An arginine projecting from a helix, with two glutamates just along from it, stands out on an otherwise largely acidic and hydrophobic patch of a VapC family toxin from a Brevundimonas type II toxin-antitoxin system. This toxin is the target, and the binder is a nanobody. All structures and binding effects described here are predicted by a model, and none is an experimental finding.

Target sequence: MRYLLDTNVAIWLIAKPERLSGLTLERLGDTSNDLVVSAVSVVEVAIKRSLGKLDINERFIEELQAQDCRFLSVNVRHAWQVSSLPWIHRDPFDRLIVAQAQIEGATLVTSDRTLIDYDVQVLLV

Starting nanobody: QVQLVESGGALVQPGGSLRLSCAASGFTVDLFAMRWYRQAPGKEREWVAGMESFDDSTSYEDSVKGRFTISRDDARNTVYLQMNSLKPEDTAVYYCNVFVRKLYWGQGTQVTVSS

Co-folded model of the target and the binder:
Amino acid sequence: MRYLLDTNVAIWLIAKPERLSGLTLERLGDTSNDLVVSAVSVVEVAIKRSLGKLDINERFIEELQAQDCRFLSVNVRHAWQVSSLPWIHRDPFDRLIVAQAQIEGATLVTSDRTLIDYDVQVLLV
Amino acid sequence: QVQLVESGGALVQPGGSLRLSCAASGFTVDLFAMRWYRQAPGKEREWVAGMESFDDSTSYEDSVKGRFTISRDDARNTVYLQMNSLKPEDTAVYYCNVFVRKLYWGQGTQVTVSS
């Protein structure tokens, strides 16, 4: 399985794993599965940190790498795919991550139930 | 490869203090969220305290707030749980825990609070 973690789930995995169920942690920890974090999530974290809205340091990237997460760049296909998304969710970060999950055939791992309405596989946490 | 070894459990009187240690190997304690859990006889294992890797923020289960303190020594690769004002209800096996690609638990250390 390829799991694309949304920004909050990525933060929980490294900082607050108790927010995730034991079953979810077993799935994400299974080495046969690919854990993927979007560069969009890194941008979101960087912006929120610079605005003082998120108290997280630059080791965020290092800690995800220590969990063997692979980073996914945003390409033109990902960016343009956003134009095809229905307006269910207004957050541009979430819309980009959904578009990437569609293009990459990844299961989106999220706590946001509204993302179920997109045409993407969702692991709700 | 990843190992957690708890120590410091003892028999103490009510109102006493105790410091538990969790010595880690196979990873560095400053890169991963470290947690303490406990399991009382006949009960499910419950979360007690946690420390975030980012800013060393700490959090506690309500019944231990103000009495227990989680801390970390990066040089010794060890996490501590300072337990003050101990009560008979704190009697349990205490475990430290980390997620590094999977959940790892130590073997536990017994804390008994009784007169």

Numbering runs sequentially along each chain and follows no antibody scheme. At the start, the nanobody's CDR1 loop reaches from that arginine, the target's Arg59, across to the target's Glu18. CDR2 lies against target residues 14 to 16 and 55 to 63, and CDR3 sits by the target's Leu25, Gln67 and Asp68. Every change is made in the binder, and each variant is compared with the parent sequence, meaning the best design so far.

The first variant is Val100Arg, in CDR3, where the valine only grazes the target's Gln67. The modelled interface improves, and this becomes the parent sequence. The arginine itself merely brushes the target's Ala66 and Gln67, but its neighbour Arg101 gains a hydrogen bond to the backbone of the target's Leu28, and the binder's Phe99 meets the target's Pro17. Some CDR1 packing is lost. The benefit may be indirect, through a reseating of CDR3.

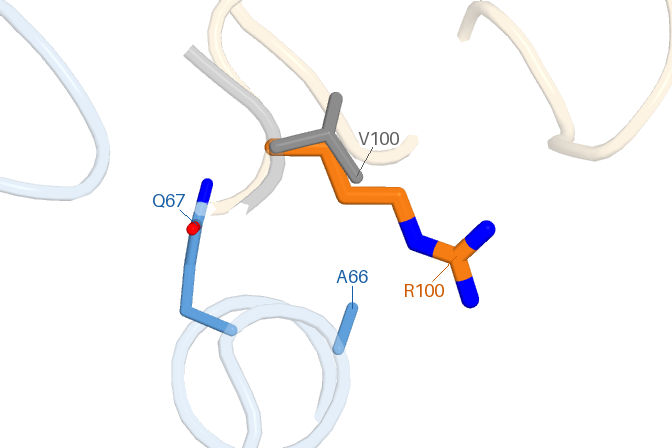
Val100Arg beside the target's Ala66 and Gln67, with the old side chain in gray, the new one in orange and target residues in blue. Here and below, any dashes link polar atoms that lie close in one sampled model; the text counts only contacts that most of the models share.

Arg35Phe replaces a CDR1 arginine that forms a salt bridge with the target's Glu18 and a hydrogen bond to the backbone of its Ala15. The variant scores far below the parent sequence, and the model cannot place it reliably. A phenyl ring can supply neither interaction, which probably leaves these polar groups without a partner.

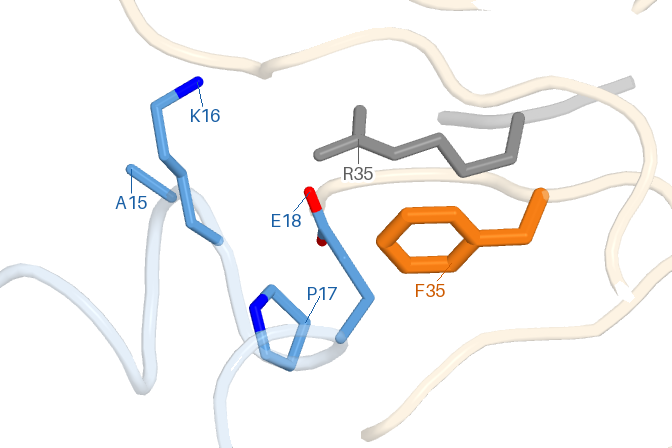
Arg35Phe with target residues Ala15 to Glu18.

Asp30Glu and Arg35Asn come together in CDR1. The binder's Asp30 holds the target's Arg59 through a salt bridge and a backbone hydrogen bond, while Arg35 engages the target's Ala15 and Glu18. Predicted binding is essentially unchanged, and the parent sequence stays. Glu30 keeps the salt bridge and Asn35 hydrogen-bonds to Glu18, though the binder's Arg101 loses some contacts. Position 35 therefore seems able to do without a charge, at least in this pairing, if it still donates a hydrogen bond.

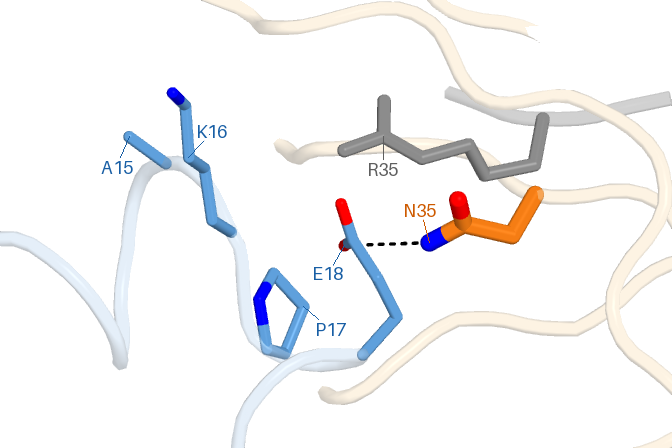
Arg35Asn with target residues Ala15 to Glu18.

Leu31Phe enlarges a CDR1 side chain that rests on the target's Glu63. The modelled interface deteriorates, and no dependable pose emerges. The rigid ring may fit the helix surface less well than leucine does.

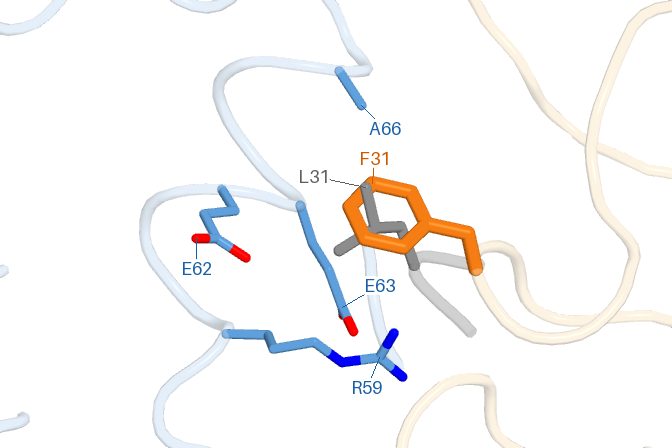
Leu31Phe near the target's Arg59, Glu62, Glu63 and Ala66.

In CDR2, Ser53Asp replaces a serine that hydrogen-bonds to the target's Glu63. This variant is predicted to bind more weakly, and its position on the target is uncertain. The likely problem is that a hydroxyl able to donate to Glu63 has become a carboxylate that repels it.

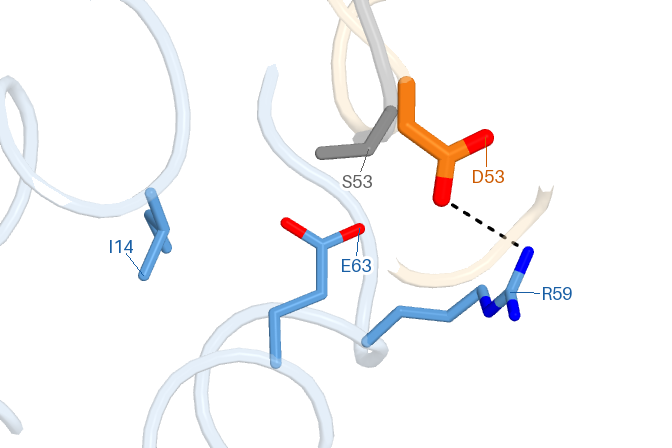
Ser53Asp near the target's Ile14, Arg59 and Glu63.

Asp30Glu returns, now with Arg101Lys in CDR3. The binder's Asp30 pairs with the target's Arg59. Arg101 forms a salt bridge with the target's Asp68, hydrogen-bonds to the backbone of the target's Leu28, Asp30 and Asn33, and lies against its Gly29, Leu35 and Gln67, with a main-chain hydrogen bond to Gln67 as well. Predicted binding is greatly reduced, with no reliable pose. Since Glu30 is tolerated in the earlier pairing, suspicion falls on the lysine, though this variant does not isolate it.

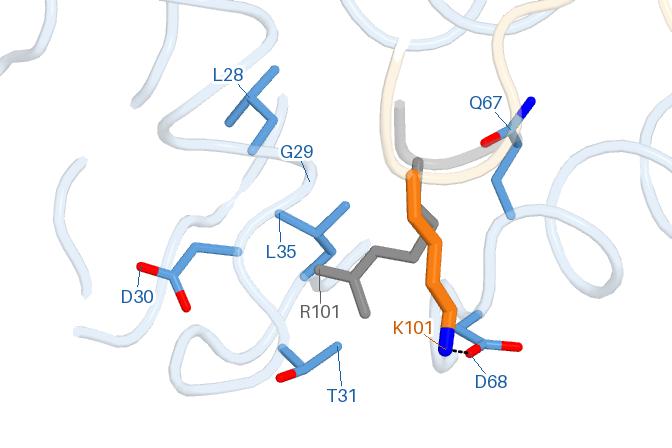
Arg101Lys with target residues Leu28 to Thr31, Leu35, Gln67 and Asp68.

Arg101Asn alone puts a short amide in place of the arginine linking the target's Asp68 to the backbone around its Asp30. The variant scores far below the parent sequence and has no convincing placement. Asparagine can donate hydrogen bonds, but it is uncharged and presumably too short to span these partners.

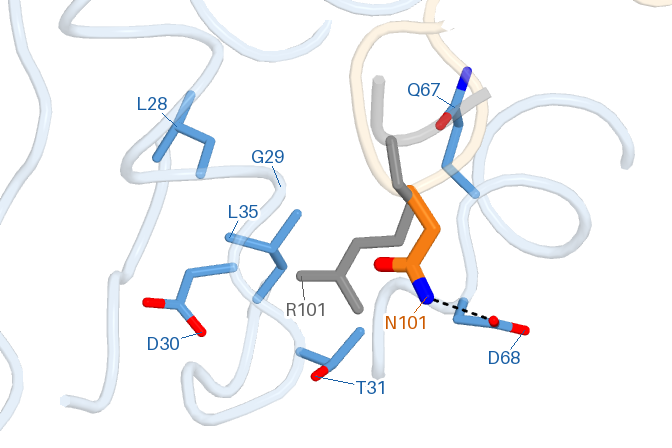
Arg101Asn with target residues Leu28 to Thr31, Leu35, Gln67 and Asp68.

Phe32Tyr and Phe99Leu alter two aromatic residues. Phe32, in CDR1, lies on the target's Ala66, and Phe99, in CDR3, covers the target's Leu13, Pro17, Leu25 and Gln67. The pair is predicted to bind more tightly, and both changes are carried forward. Tyr32 keeps the contact with Ala66 and adds a hydrogen bond to its backbone. Leu99 still meets Pro17 and Leu25 and retains the main-chain hydrogen bond to Gln67, while the binder's Leu103 also settles on Leu25. The added hydroxyl or a better hydrophobic fit could be responsible, and the two cannot be separated.

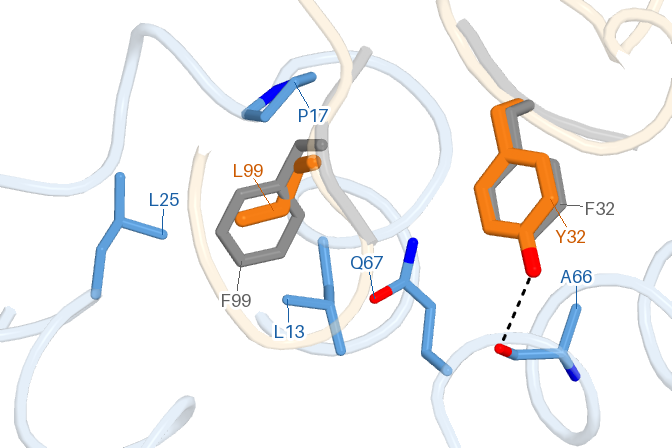
Phe32Tyr and Phe99Leu with the target's Leu13, Pro17, Leu25, Ala66 and Gln67.

Ala33Phe and Arg35Ile change the end of CDR1, where the alanine touches the target's Pro17 and the arginine engages its Ala15 and Glu18. The modelled interface deteriorates sharply, leaving no trustworthy pose. Position 35 again loses its hydrogen-bond donor, and a ring at 33 may crowd Pro17. Either could account for the result.

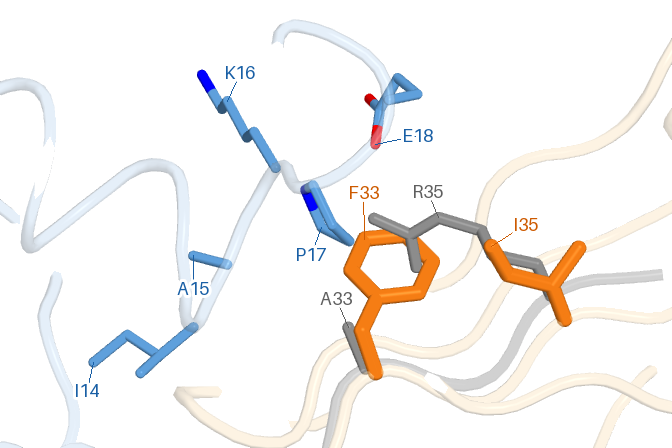
Ala33Phe and Arg35Ile with target residues Ile14 to Glu18.

Arg101Lys is now tried by itself, replacing the arginine that joins the target's Asp68 to the backbone of its Leu28, Asp30 and Asn33. Predicted binding is much reduced, and the model finds no firm placement. Positive charge is evidently not enough. Arginine's flat guanidinium group donates hydrogen bonds across a broad edge, a pattern that lysine's single amino group probably cannot reproduce.

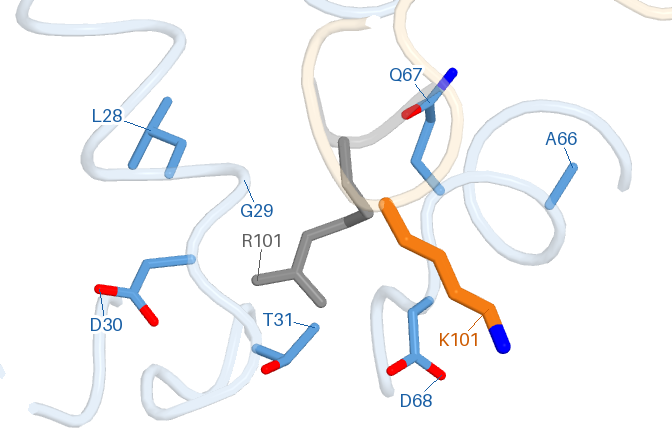
Arg101Lys with target residues Leu28 to Thr31 and Ala66 to Asp68.

Leu31Asp is combined with Arg101Leu. The binder's Leu31 now rests on the target's Arg59 and Glu62, and Arg101 has its usual partners around the target's Asp68. The variant is predicted to bind far more weakly, and its pose is unresolved. Losing the arginine's polar contacts could explain this alone, although an aspartate near Glu62 may add repulsion.

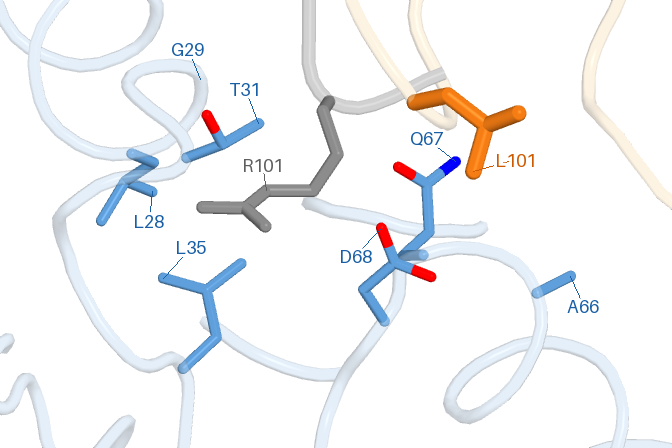
Arg101Leu, laid onto the parent's pose, with target residues including Leu28, Gly29, Leu35 and Asp68.

Arg100Ile and Arg101Lys replace the adjacent CDR3 arginines, the first in light contact with the target's Ala66 and Gln67, the second bonded to its Asp68 and nearby backbone. The result scores far below the parent sequence, with no reliable pose. Because the lysine has a similarly large effect alone, little can be learned about Ile100.

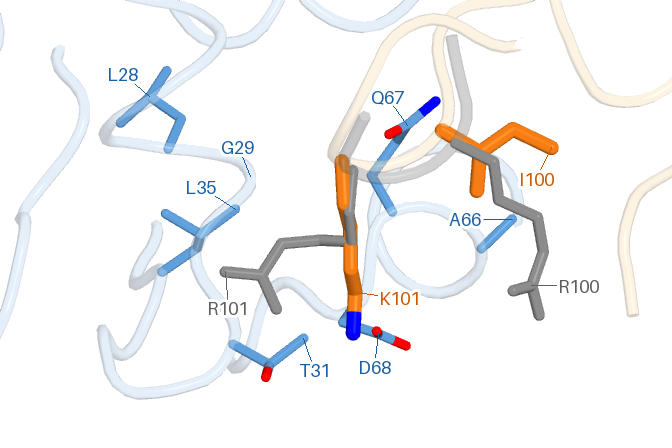
Arg100Ile and Arg101Lys, laid onto the parent's pose, with target residues including Leu28 and Ala66 to Asp68.

Arg101Ile places a branched hydrophobic side chain where the arginine contacts the target's Gly29 and Leu35 and pairs with its Asp68. The modelled interface deteriorates greatly, and placement is again uncertain. Whatever packing isoleucine offers apparently cannot replace the salt bridge and hydrogen bonds.

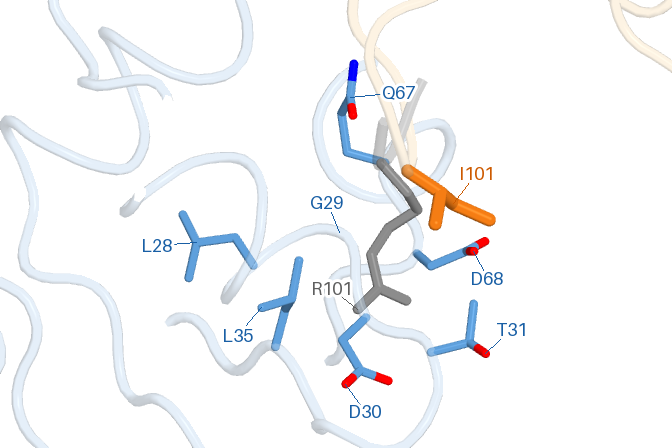
Arg101Ile, laid onto the parent's pose, with target residues Leu28 to Thr31, Leu35, Gln67 and Asp68.

Val29Ile in CDR1 accompanies Asp55Asn in CDR2. The valine has no consistent target contact, while the binder's Asp55 sits against a like charge, the target's own Asp55. Predicted binding is improved, and both changes join the parent sequence. Asn55 hydrogen-bonds to the backbone of that target aspartate, and the binder's framework residue Trp47 now touches the target's Glu18. Ile29 makes no steady contact. Trading repulsion for a hydrogen bond is the natural explanation, though an internal effect of Ile29 cannot be excluded.

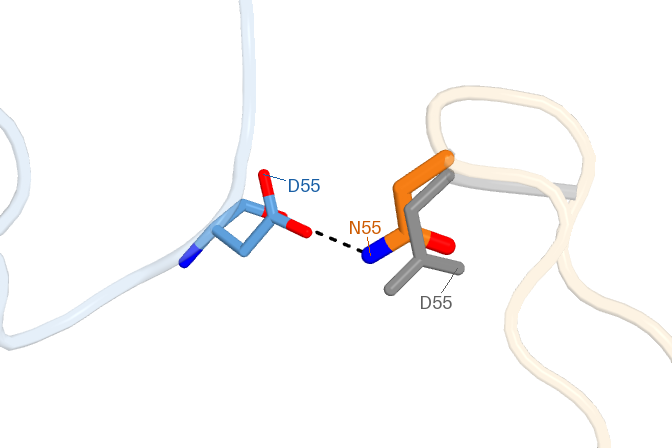
Asp55Asn beside the target's Asp55.

Glu52Thr and Ser57Ala both fall in CDR2. Glu52, which starts out paired with the target's Lys16, by now only rests on its Ala15, and Ser57 has no regular partner. The variant scores above the parent sequence and replaces it. Thr52 touches the same alanine and Ala57 stays clear of the target, so the contacts do not explain the gain. Shedding an unpaired negative charge near an acidic surface may help.

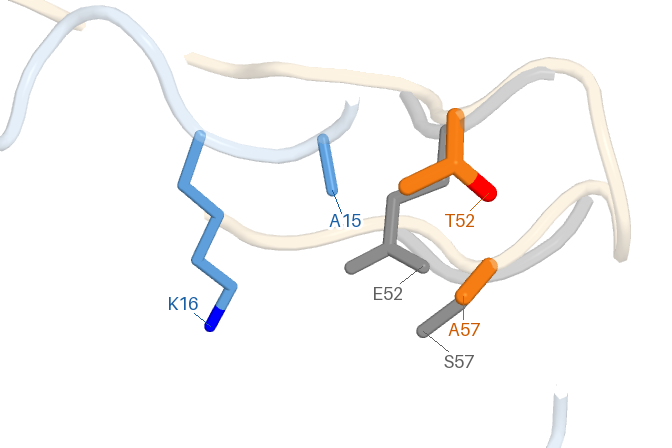
Glu52Thr and Ser57Ala with the target's Ala15 and Lys16.

Tyr32Gln in CDR1 is paired with Ser59Asn in CDR2. The tyrosine lies on the target's Ala66, and the serine just brushes its Glu18. Predicted binding falls steeply. Gln32 only skims the target's Ala66 and Gln67, Asn59 grazes its Lys16, and the binder's Leu31 also leaves Ala66. Lost aromatic packing is a plausible cause, but Asn59 may share the responsibility.

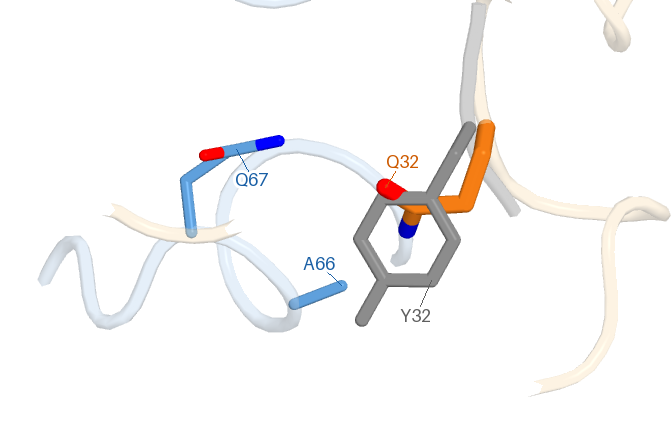
Tyr32Gln beside the target's Ala66 and Gln67.

Asp56Gly removes a CDR2 side chain with no steady target contact. The modelled interface improves, and the change is kept. Glycine makes no such contact either, so any reason is tentative: it removes another negative charge and may let the loop turn more easily.

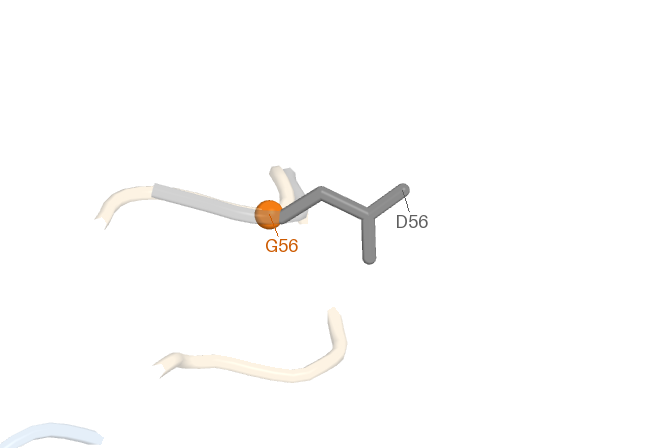
Asp56Gly, with no target residue close enough to be drawn.

Asp30Thr is tried with Arg101Ser. The binder's Asp30 now holds the target's Arg59 through a backbone hydrogen bond, and Arg101 still bridges the target's Asp68 and the backbone around Leu28. The variant is predicted to bind much more weakly and cannot be placed with confidence. Serine is probably far too short for the arginine's role, and any effect of Thr30 is masked.

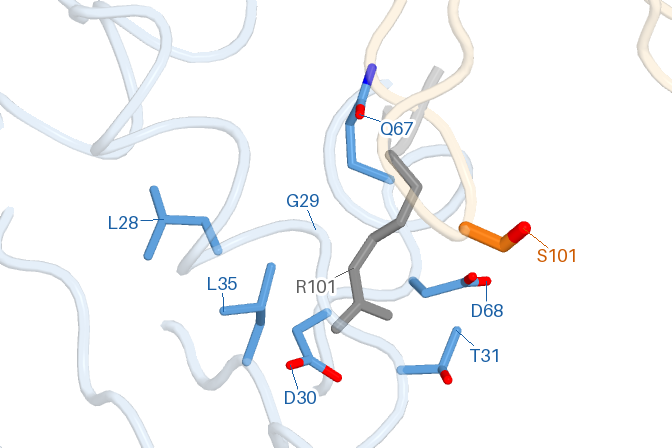
Arg101Ser with target residues Leu28 to Thr31, Leu35, Gln67 and Asp68.

The best design overall carries Val29Ile, Phe32Tyr, Glu52Thr, Asp55Asn, Asp56Gly, Ser57Ala, Phe99Leu and Val100Arg. It scores far above the starting nanobody, and its predicted interface is confident.

Final nanobody: QVQLVESGGALVQPGGSLRLSCAASGFTIDLYAMRWYRQAPGKEREWVAGMTSFNGATSYEDSVKGRFTISRDDARNTVYLQMNSLKPEDTAVYYCNVLRRKLYWGQGTQVTVSS

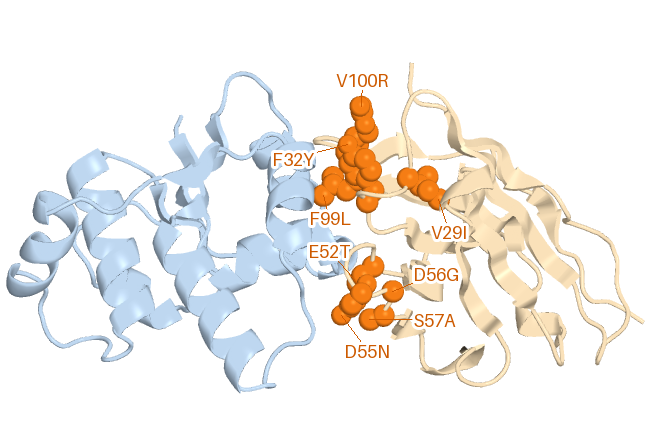
The final complex, with the target in pale blue, the binder in pale orange and side chains that differ from the start as orange spheres.

Above all, the predictions favor arginine at binder position 101, where it joins the target's Asp68 to the backbone of the target's Leu28, Asp30 and Asn33. Every variant replacing it, even with lysine, scores far below its parent. They also favor hydrogen-bond donors facing the target's acidic residues: arginine or possibly asparagine at 35 for Glu18, serine at 53 for Glu63, and asparagine at 55 for Asp55.

The hydrophobic contacts appear to suit leucine at binder position 31 and an aromatic ring at 32, both against the helix carrying the target's Ala66, with leucine at 99 over its Pro17 and Leu25. The binder's Phe54 covers the target's Ile14, Ala15 and Ile56, and its Asp30 meets the target's Arg59, but neither is tested alone. The predictions argue against hydrophobic side chains at 35, a bulky ring at 31 and an acid at 53. More broadly, they favor a CDR2 with little negative charge against this acidic face.